The problem at this site on the HEPN domain-containing protein was how to cover a cluster of phenylalanines while accommodating the acidic side chains beside them. Aromatic rings generally favor burial, whereas carboxylates need water or a polar partner. All binding effects described here, like the structures behind them, were computed predictions rather than laboratory measurements.

Target: MKDEYREIAIEWLNKANSDLNFAKASFEEFDDFYSQMCILSHDAVEKYLKAYIVSCGVKPERIHDLVALLNECARLSTNPTDFKNQEEGCRKLNRYYTPLKYPSHYPIVTKEQAKEAIDTAVHISKFIKEQIGV

Starting antibody Fv: VH: QVQLVQSGAEVKKPGSSVKVSCKASGGDFSIYAYSWVRQAPGQGLEYLGYIALAFGITNYNEKFKGRVTITADKSTSTAYMELSSLRSEDTAVYYCARSLLFPPLGVLLLGVWGQGTMVTVSS VL: DVVMTQSPLSLPVTLGQPASISCRSSQSLVLGEDDTFLNWFQQRPGQSPRRLIYKGSIRASGVPDRFSGSGSGTDFTLKISRVEAEDVGVYYCMQSLQQPLTFGQGTKLEIK

In silico complex, binder last:
Amino acid sequence: MKDEYREIAIEWLNKANSDLNFAKASFEEFDDFYSQMCILSHDAVEKYLKAYIVSCGVKPERIHDLVALLNECARLSTNPTDFKNQEEGCRKLNRYYTPLKYPSHYPIVTKEQAKEAIDTAVHISKFIKEQIGV
Amino acid sequence: QVQLVQSGAEVKKPGSSVKVSCKASGGDFSIYAYSWVRQAPGQGLEYLGYIALAFGITNYNEKFKGRVTITADKSTSTAYMELSSLRSEDTAVYYCARSLLFPPLGVLLLGVWGQGTMVTVSS
Amino acid sequence: DVVMTQSPLSLPVTLGQPASISCRSSQSLVLGEDDTFLNWFQQRPGQSPRRLIYKGSIRASGVPDRFSGSGSGTDFTLKISRVEAEDVGVYYCMQSLQQPLTFGQGTKLEIK
Repeated sequence: MKDEYREIAIEWLNKANSDLNFAKASFEEFDDFYSQMCILSHDAVEKYLKAYIVSCGVKPERIHDLVALLNECARLSTNPTDFKNQEEGCRKLNRYYTPLKYPSHYPIVTKEQAKEAIDTAVHISKFIKEQIGV
Repeated sequence: QVQLVQSGAEVKKPGSSVKVSCKASGGDFSIYAYSWVRQAPGQGLEYLGYIALAFGITNYNEKFKGRVTITADKSTSTAYMELSSLRSEDTAVYYCARSLLFPPLGVLLLGVWGQGTMVTVSS
Repeated sequence: DVVMTQSPLSLPVTLGQPASISCRSSQSLVLGEDDTFLNWFQQRPGQSPRRLIYKGSIRASGVPDRFSGSGSGTDFTLKISRVEAEDVGVYYCMQSLQQPLTFGQGTKLEIK
């Protein structure tokens, strides 16, 4: 049973890593696509938070609000203060969620905002991996 | 430093097959698409097809469909192109090139190229 | 297939002078307002191609600012503001809008 949830959590982590790697590689290669990098950073953190929830044996809600997901992680954790410390990063990234994939609906972002989003997602990635033990 | 390192030159007889390898170093192999482009001596560039493991996609230029097979091995970070039923016209340098192909973009931009593999087809 | 036509095919240039290469596609390479699917490559003698310009006008990393791309629709131009000896080679445009990817015939730039 715990091994089953660990396998599912690893699947979420792999998908999160893919989104983050796309964003990081794009930032190094291109002087464009900054809104897409921010969207990928949001989507990666969503998957990292859901991976933690699954690792605790809980089915994650089908939501995209990173602060709501972070609060669920804190509720399940023996380290809730450590999760609360991630709240500001999650709030910043929440601005980049979009259910619509058309360019006219993308947020207008700068290169500096894309860098900040990626760095925030990298930080949260490391934090979640430490909490899961991988 | 990202590099694509291809296998060495080949001399082949007409009717045989050749398989060229393209080993990627640096970065996550699975987020890229790997394309194959050839150049006959003194001629321009000609596209053969690509593979994108992240999407389970392989696509071939119709001109070469049925003779070209493009594969990849994630465990060795290596892409392959096999061309069968070789003819003298297939004498060319064969390049691999990679593109970052994330979902919203979906575009092959050929950002990094291998050193090329000369394939000579002669009787 | 999208046909890509370059002119001139041979371009002798005096060092330090500007150079201009034209590329025309058989159909529009622009989708929506700003998505341009035209790219430029440089192939120095004995070397692999190198990406110079993507999305019509954006320089790839490490490409000197003397290279610029412009154009829209079906007509595109690569400009070199001051040709240097290292610029000798063959230049290709490529469309990335639809499969199969197609290249122009190449423009051989040489110093006269």

Numbering runs sequentially along each chain, and residues not marked heavy or light belong to the target.

In the starting model, heavy I31, L100, F102, L105 and L109 covered the patch around target F22, F30 and F33. Heavy D28 hydrogen-bonded to N21, while light R51 and K55 formed salt bridges with target E29 and D32, respectively. Each mutant was built on and compared with the best design so far, called the reference.

Light Y54->N replaced a framework tyrosine that lay against F30 and hydrogen-bonded to the D31 backbone. The substitution made predicted binding weaker. No reliable pose emerged, but asparagine was probably too short to do both jobs.

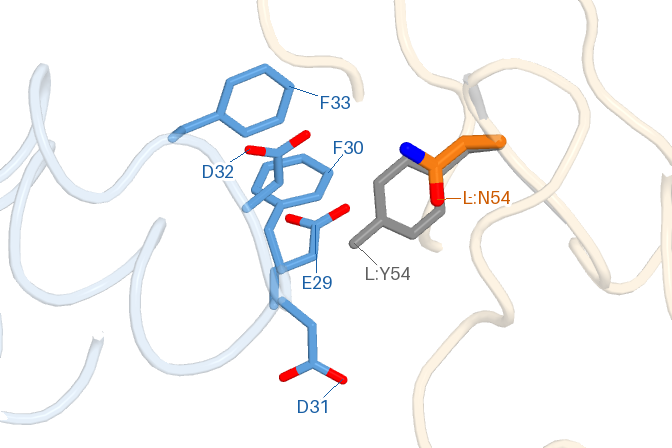
Light Y54->N, laid onto the earlier design's pose beside target E29 to F33, with the old side chain gray, the new one orange and target residues blue. In every panel, a dashed line is a polar contact in that particular model; the text counts only contacts that most of the models share.

Light Y54->A cut the same tyrosine, with its F30 and D31 contacts, back to a methyl group. This form was predicted to perform worse than the reference. Its placement was uncertain, though losing both ring and hydroxyl was a plausible cause.

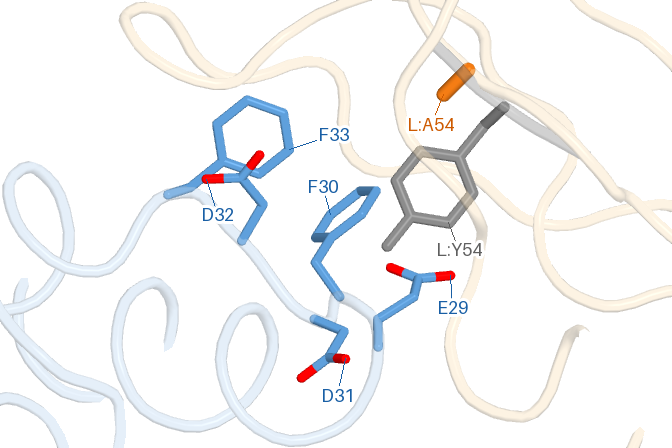
Light Y54->A beside target E29 to F33.

Heavy P104->D changed a CDR-H3 proline that only grazed Q36 and Y106. The mutant was a keeper, predicted to bind better, and became the reference. The aspartate hydrogen-bonded to Y106, and light Y54 and K55 gained packing against target F33. Offering an acceptor, which the proline side chain lacked, likely helped.

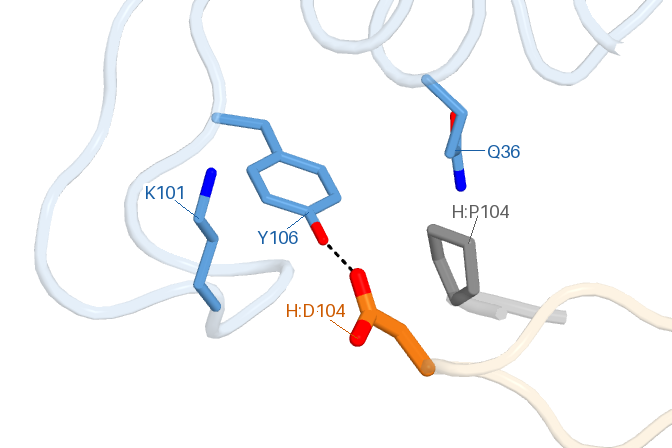
Heavy P104->D with target Q36, K101 and Y106.

Heavy Y32->I altered a CDR-H1 tyrosine in marginal contact with A25. With it, the Fv ranked far below the reference in predicted binding. There was no dependable pose, and so slight a contact hardly explained the loss. The ring may have supported the surrounding loops.

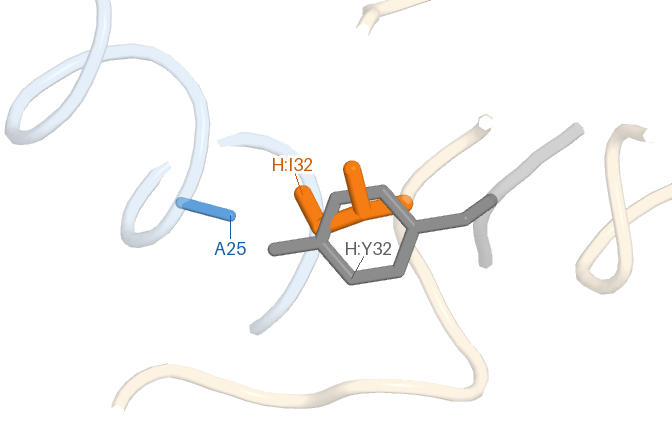
Heavy Y32->I near target A25.

Heavy P103->L replaced a CDR-H3 proline that had no consistent target contact. The modelled interface became stronger, and the substitution was carried forward. The leucine found no steady partner either, and heavy L100 lost its packing on F30, so contacts did not explain the gain. A change in loop flexibility was one possibility.

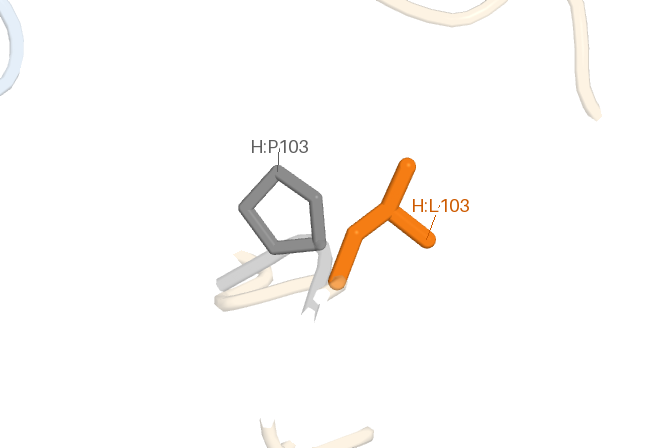
Heavy P103->L, with no target residue close enough to draw.

Heavy A52->S added a hydroxyl at a CDR-H2 position without lasting target contact. It made essentially no difference to predicted binding and was not retained. Heavy D104 lost a contact with K101, but the serine itself stayed unengaged, which probably explained the tolerance.

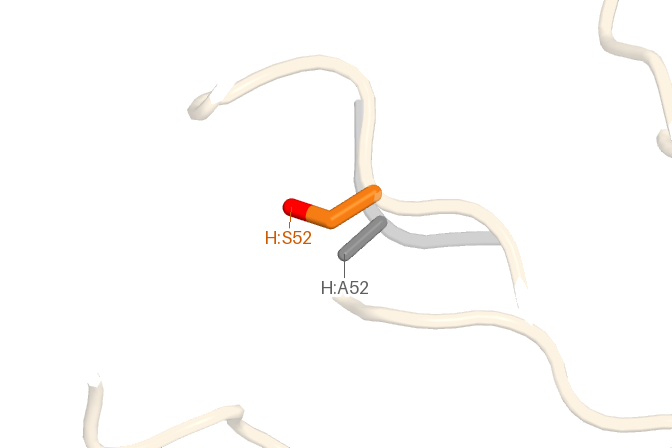
Heavy A52->S, with no target residue within drawing range.

Heavy F102->W enlarged a CDR-H3 ring nestled among F22, F30, F33 and Q36. In the prediction, this form performed far worse than the reference. It could not be placed with confidence, perhaps because the indole was too large for that space.

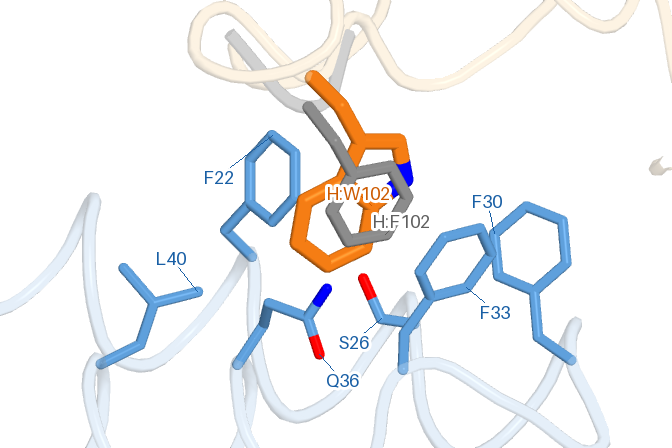
Heavy F102->W among target F22, S26, F30, F33, Q36 and L40.

Light Y54->W put a larger aromatic where tyrosine touched F30 and the D31 backbone. This mutant was dropped, with much poorer predicted binding and no trustworthy pose. Taken with asparagine and alanine, it suggested that the position needed tyrosine's particular combination of shape and hydroxyl.

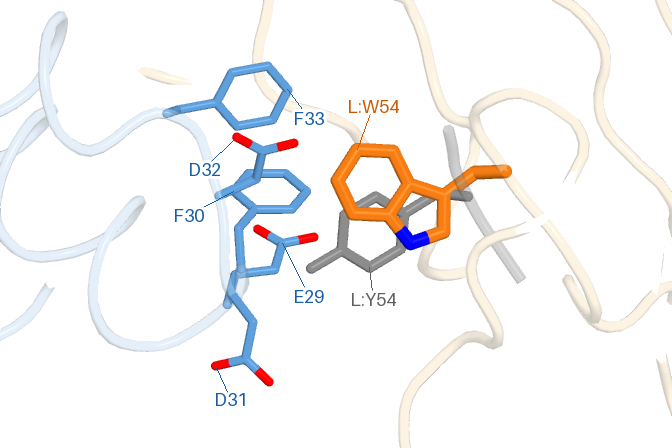
Light Y54->W beside target E29 to F33.

Heavy A54->Y replaced a CDR-H2 alanine that made no regular contact with the target. With it, the Fv ranked above the reference in predicted binding and took its place. The tyrosine packed against S18 and F22 and hydrogen-bonded to D19, although heavy D104 lost its K101 contact. The longer side chain apparently reached helical surface that alanine could not, suiting both its nonpolar and polar parts.

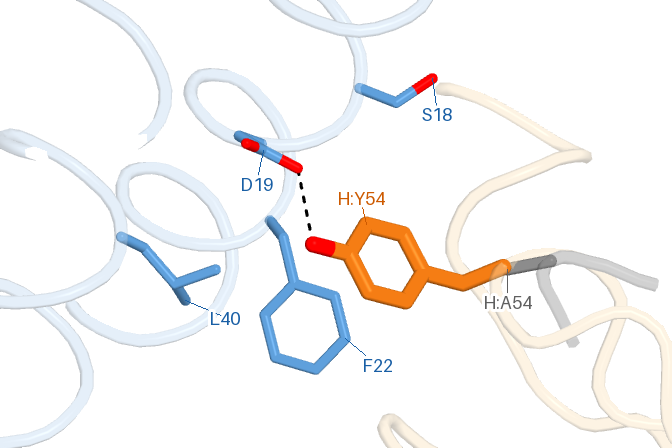
Heavy A54->Y with target S18, D19, F22 and L40.

Heavy L100->H changed a CDR-H3 leucine resting on F22, A25 and S26. The computed interface became far weaker. No convincing pose was found, but burying a polar imidazole against this largely nonpolar surface was likely costly.

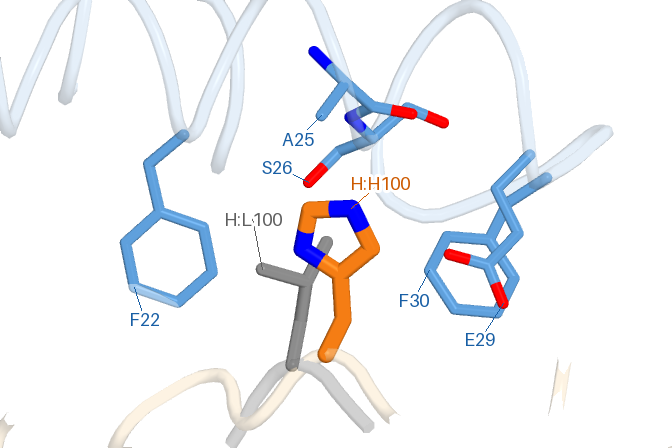
Heavy L100->H with target F22, A25, S26, E29 and F30.

Heavy Y32->W enlarged the ring that brushed A25. The substitution weakened predicted binding, even though tryptophan now packed against A25. The loss was milder than with isoleucine, suggesting that another aromatic could partly fill a structural role of the tyrosine.

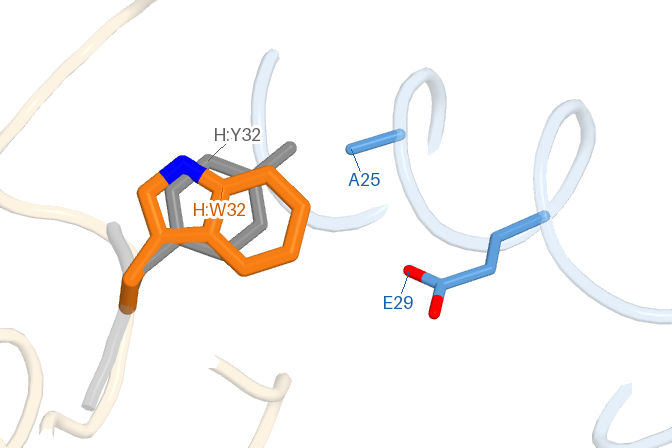
Heavy Y32->W near target A25 and E29.

Heavy I31->H replaced a CDR-H1 isoleucine lying across S18, N21 and F22. This form was predicted to fare far worse than the reference. Its pose was unresolved, but a flat, polar ring may have been a poor substitute for a branched hydrocarbon against F22.

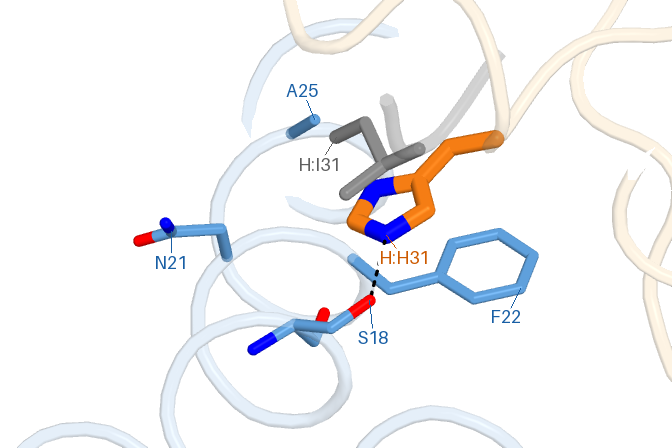
Heavy I31->H with target S18, N21, F22 and A25.

Heavy F102->L exchanged the ring contacting F22, F30, F33 and Q36 for an aliphatic side chain. The mutant was discarded, as it was expected to bind far worse. Leucine kept only the F33 contact. Since tryptophan had also fared badly, hydrophobicity alone seemed insufficient, and the size and shape of the phenyl ring probably mattered.

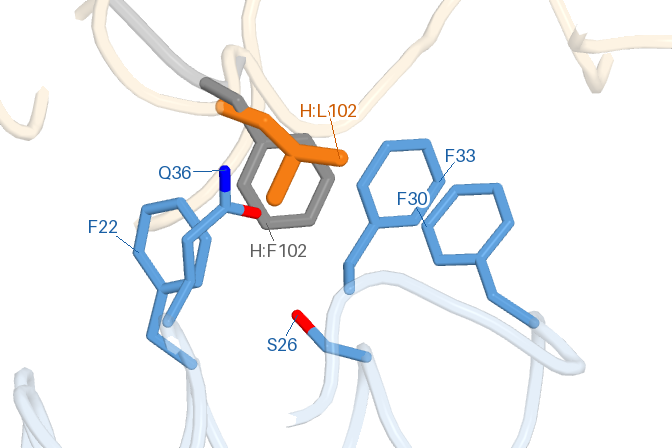
Heavy F102->L among target F22, S26, F30, F33 and Q36.

Heavy L100->F introduced a phenyl ring where leucine met F22, A25 and S26. With it, the Fv ranked higher as a predicted binder and became the reference. Phenylalanine kept those contacts and added E29 and F30, while heavy R98 gained a salt bridge to E29 and heavy F102 packed against S26. Unlike histidine, this ring was nonpolar, which likely let it extend the packing without a comparable desolvation cost.

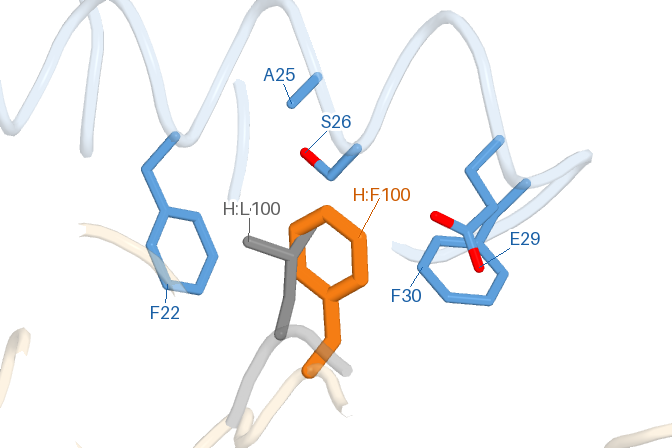
Heavy L100->F with target F22, A25, S26, E29 and F30.

Heavy G111->Y added a side chain to a CDR-H3 glycine that scarcely reached E29. The predicted interface became much weaker. The tyrosine packed against E29, and the salt bridge from heavy R98 disappeared. The ring may have displaced that charge pair, or the loop may have needed glycine's backbone freedom.

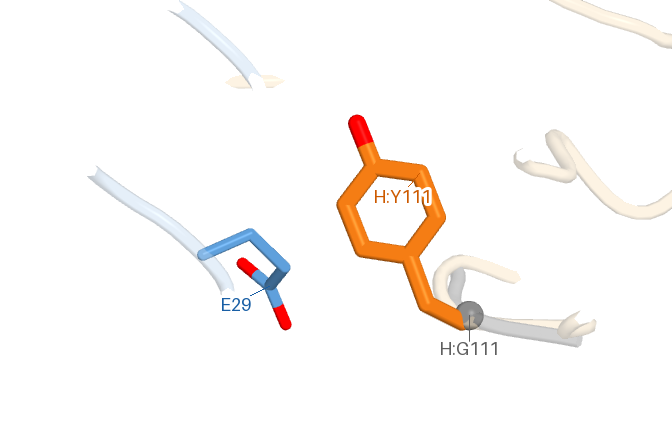
Heavy G111->Y beside target E29.

Light G32->N changed a CDR-L1 glycine with no persistent target contact. It left predicted binding about the same, so the reference stood. The asparagine only skimmed target P103, probably too lightly to matter.

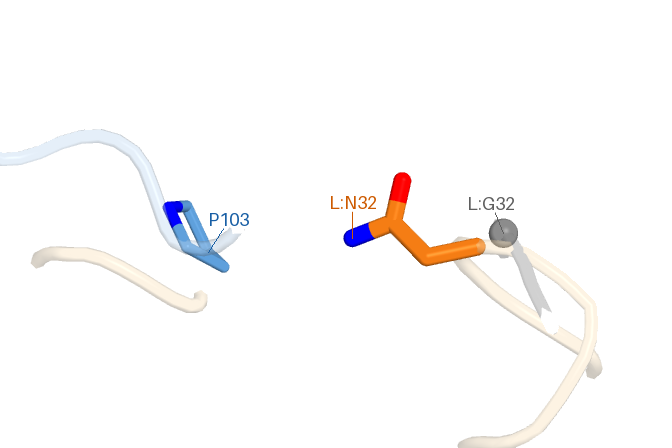
Light G32->N near target P103.

The best design therefore combined heavy A54->Y, L100->F, P103->L and P104->D with an unchanged light chain. It ranked far above the start in predicted binding, and its interface was modelled with confidence.

Final sequence: VH: QVQLVQSGAEVKKPGSSVKVSCKASGGDFSIYAYSWVRQAPGQGLEYLGYIALYFGITNYNEKFKGRVTITADKSTSTAYMELSSLRSEDTAVYYCARSFLFLDLGVLLLGVWGQGTMVTVSS VL: DVVMTQSPLSLPVTLGQPASISCRSSQSLVLGEDDTFLNWFQQRPGQSPRRLIYKGSIRASGVPDRFSGSGSGTDFTLKISRVEAEDVGVYYCMQSLQQPLTFGQGTKLEIK

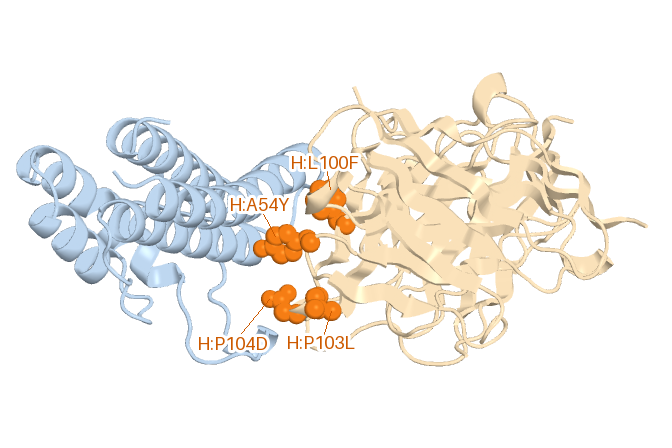
The whole final complex, with the target pale blue, the binder pale orange and side chains that differ from the start as orange spheres.

Overall, the predictions favored a closely fitted nonpolar core over target F22, F30 and F33: phenylalanines at heavy 100 and 102, isoleucine at heavy 31, and tyrosine at light 54, which also bonded to the D31 backbone. Heavy L105 and L109 completed the cover but were never varied. At the rim, the models preferred tyrosine at heavy 54 for D19 and aspartate at heavy 104 for Y106. Heavy R98 and light R51 paired with E29, light K55 with D32, and heavy D28 with N21, though none of these was tested by substitution. Leucine at heavy 103 and tyrosine at heavy 32 were favored despite little or no direct contact.

The predictions argued against histidine at heavy 31 or 100, resizing heavy F102, replacing light Y54 or heavy Y32, and placing a bulky ring at heavy 111 beside the E29 salt bridge.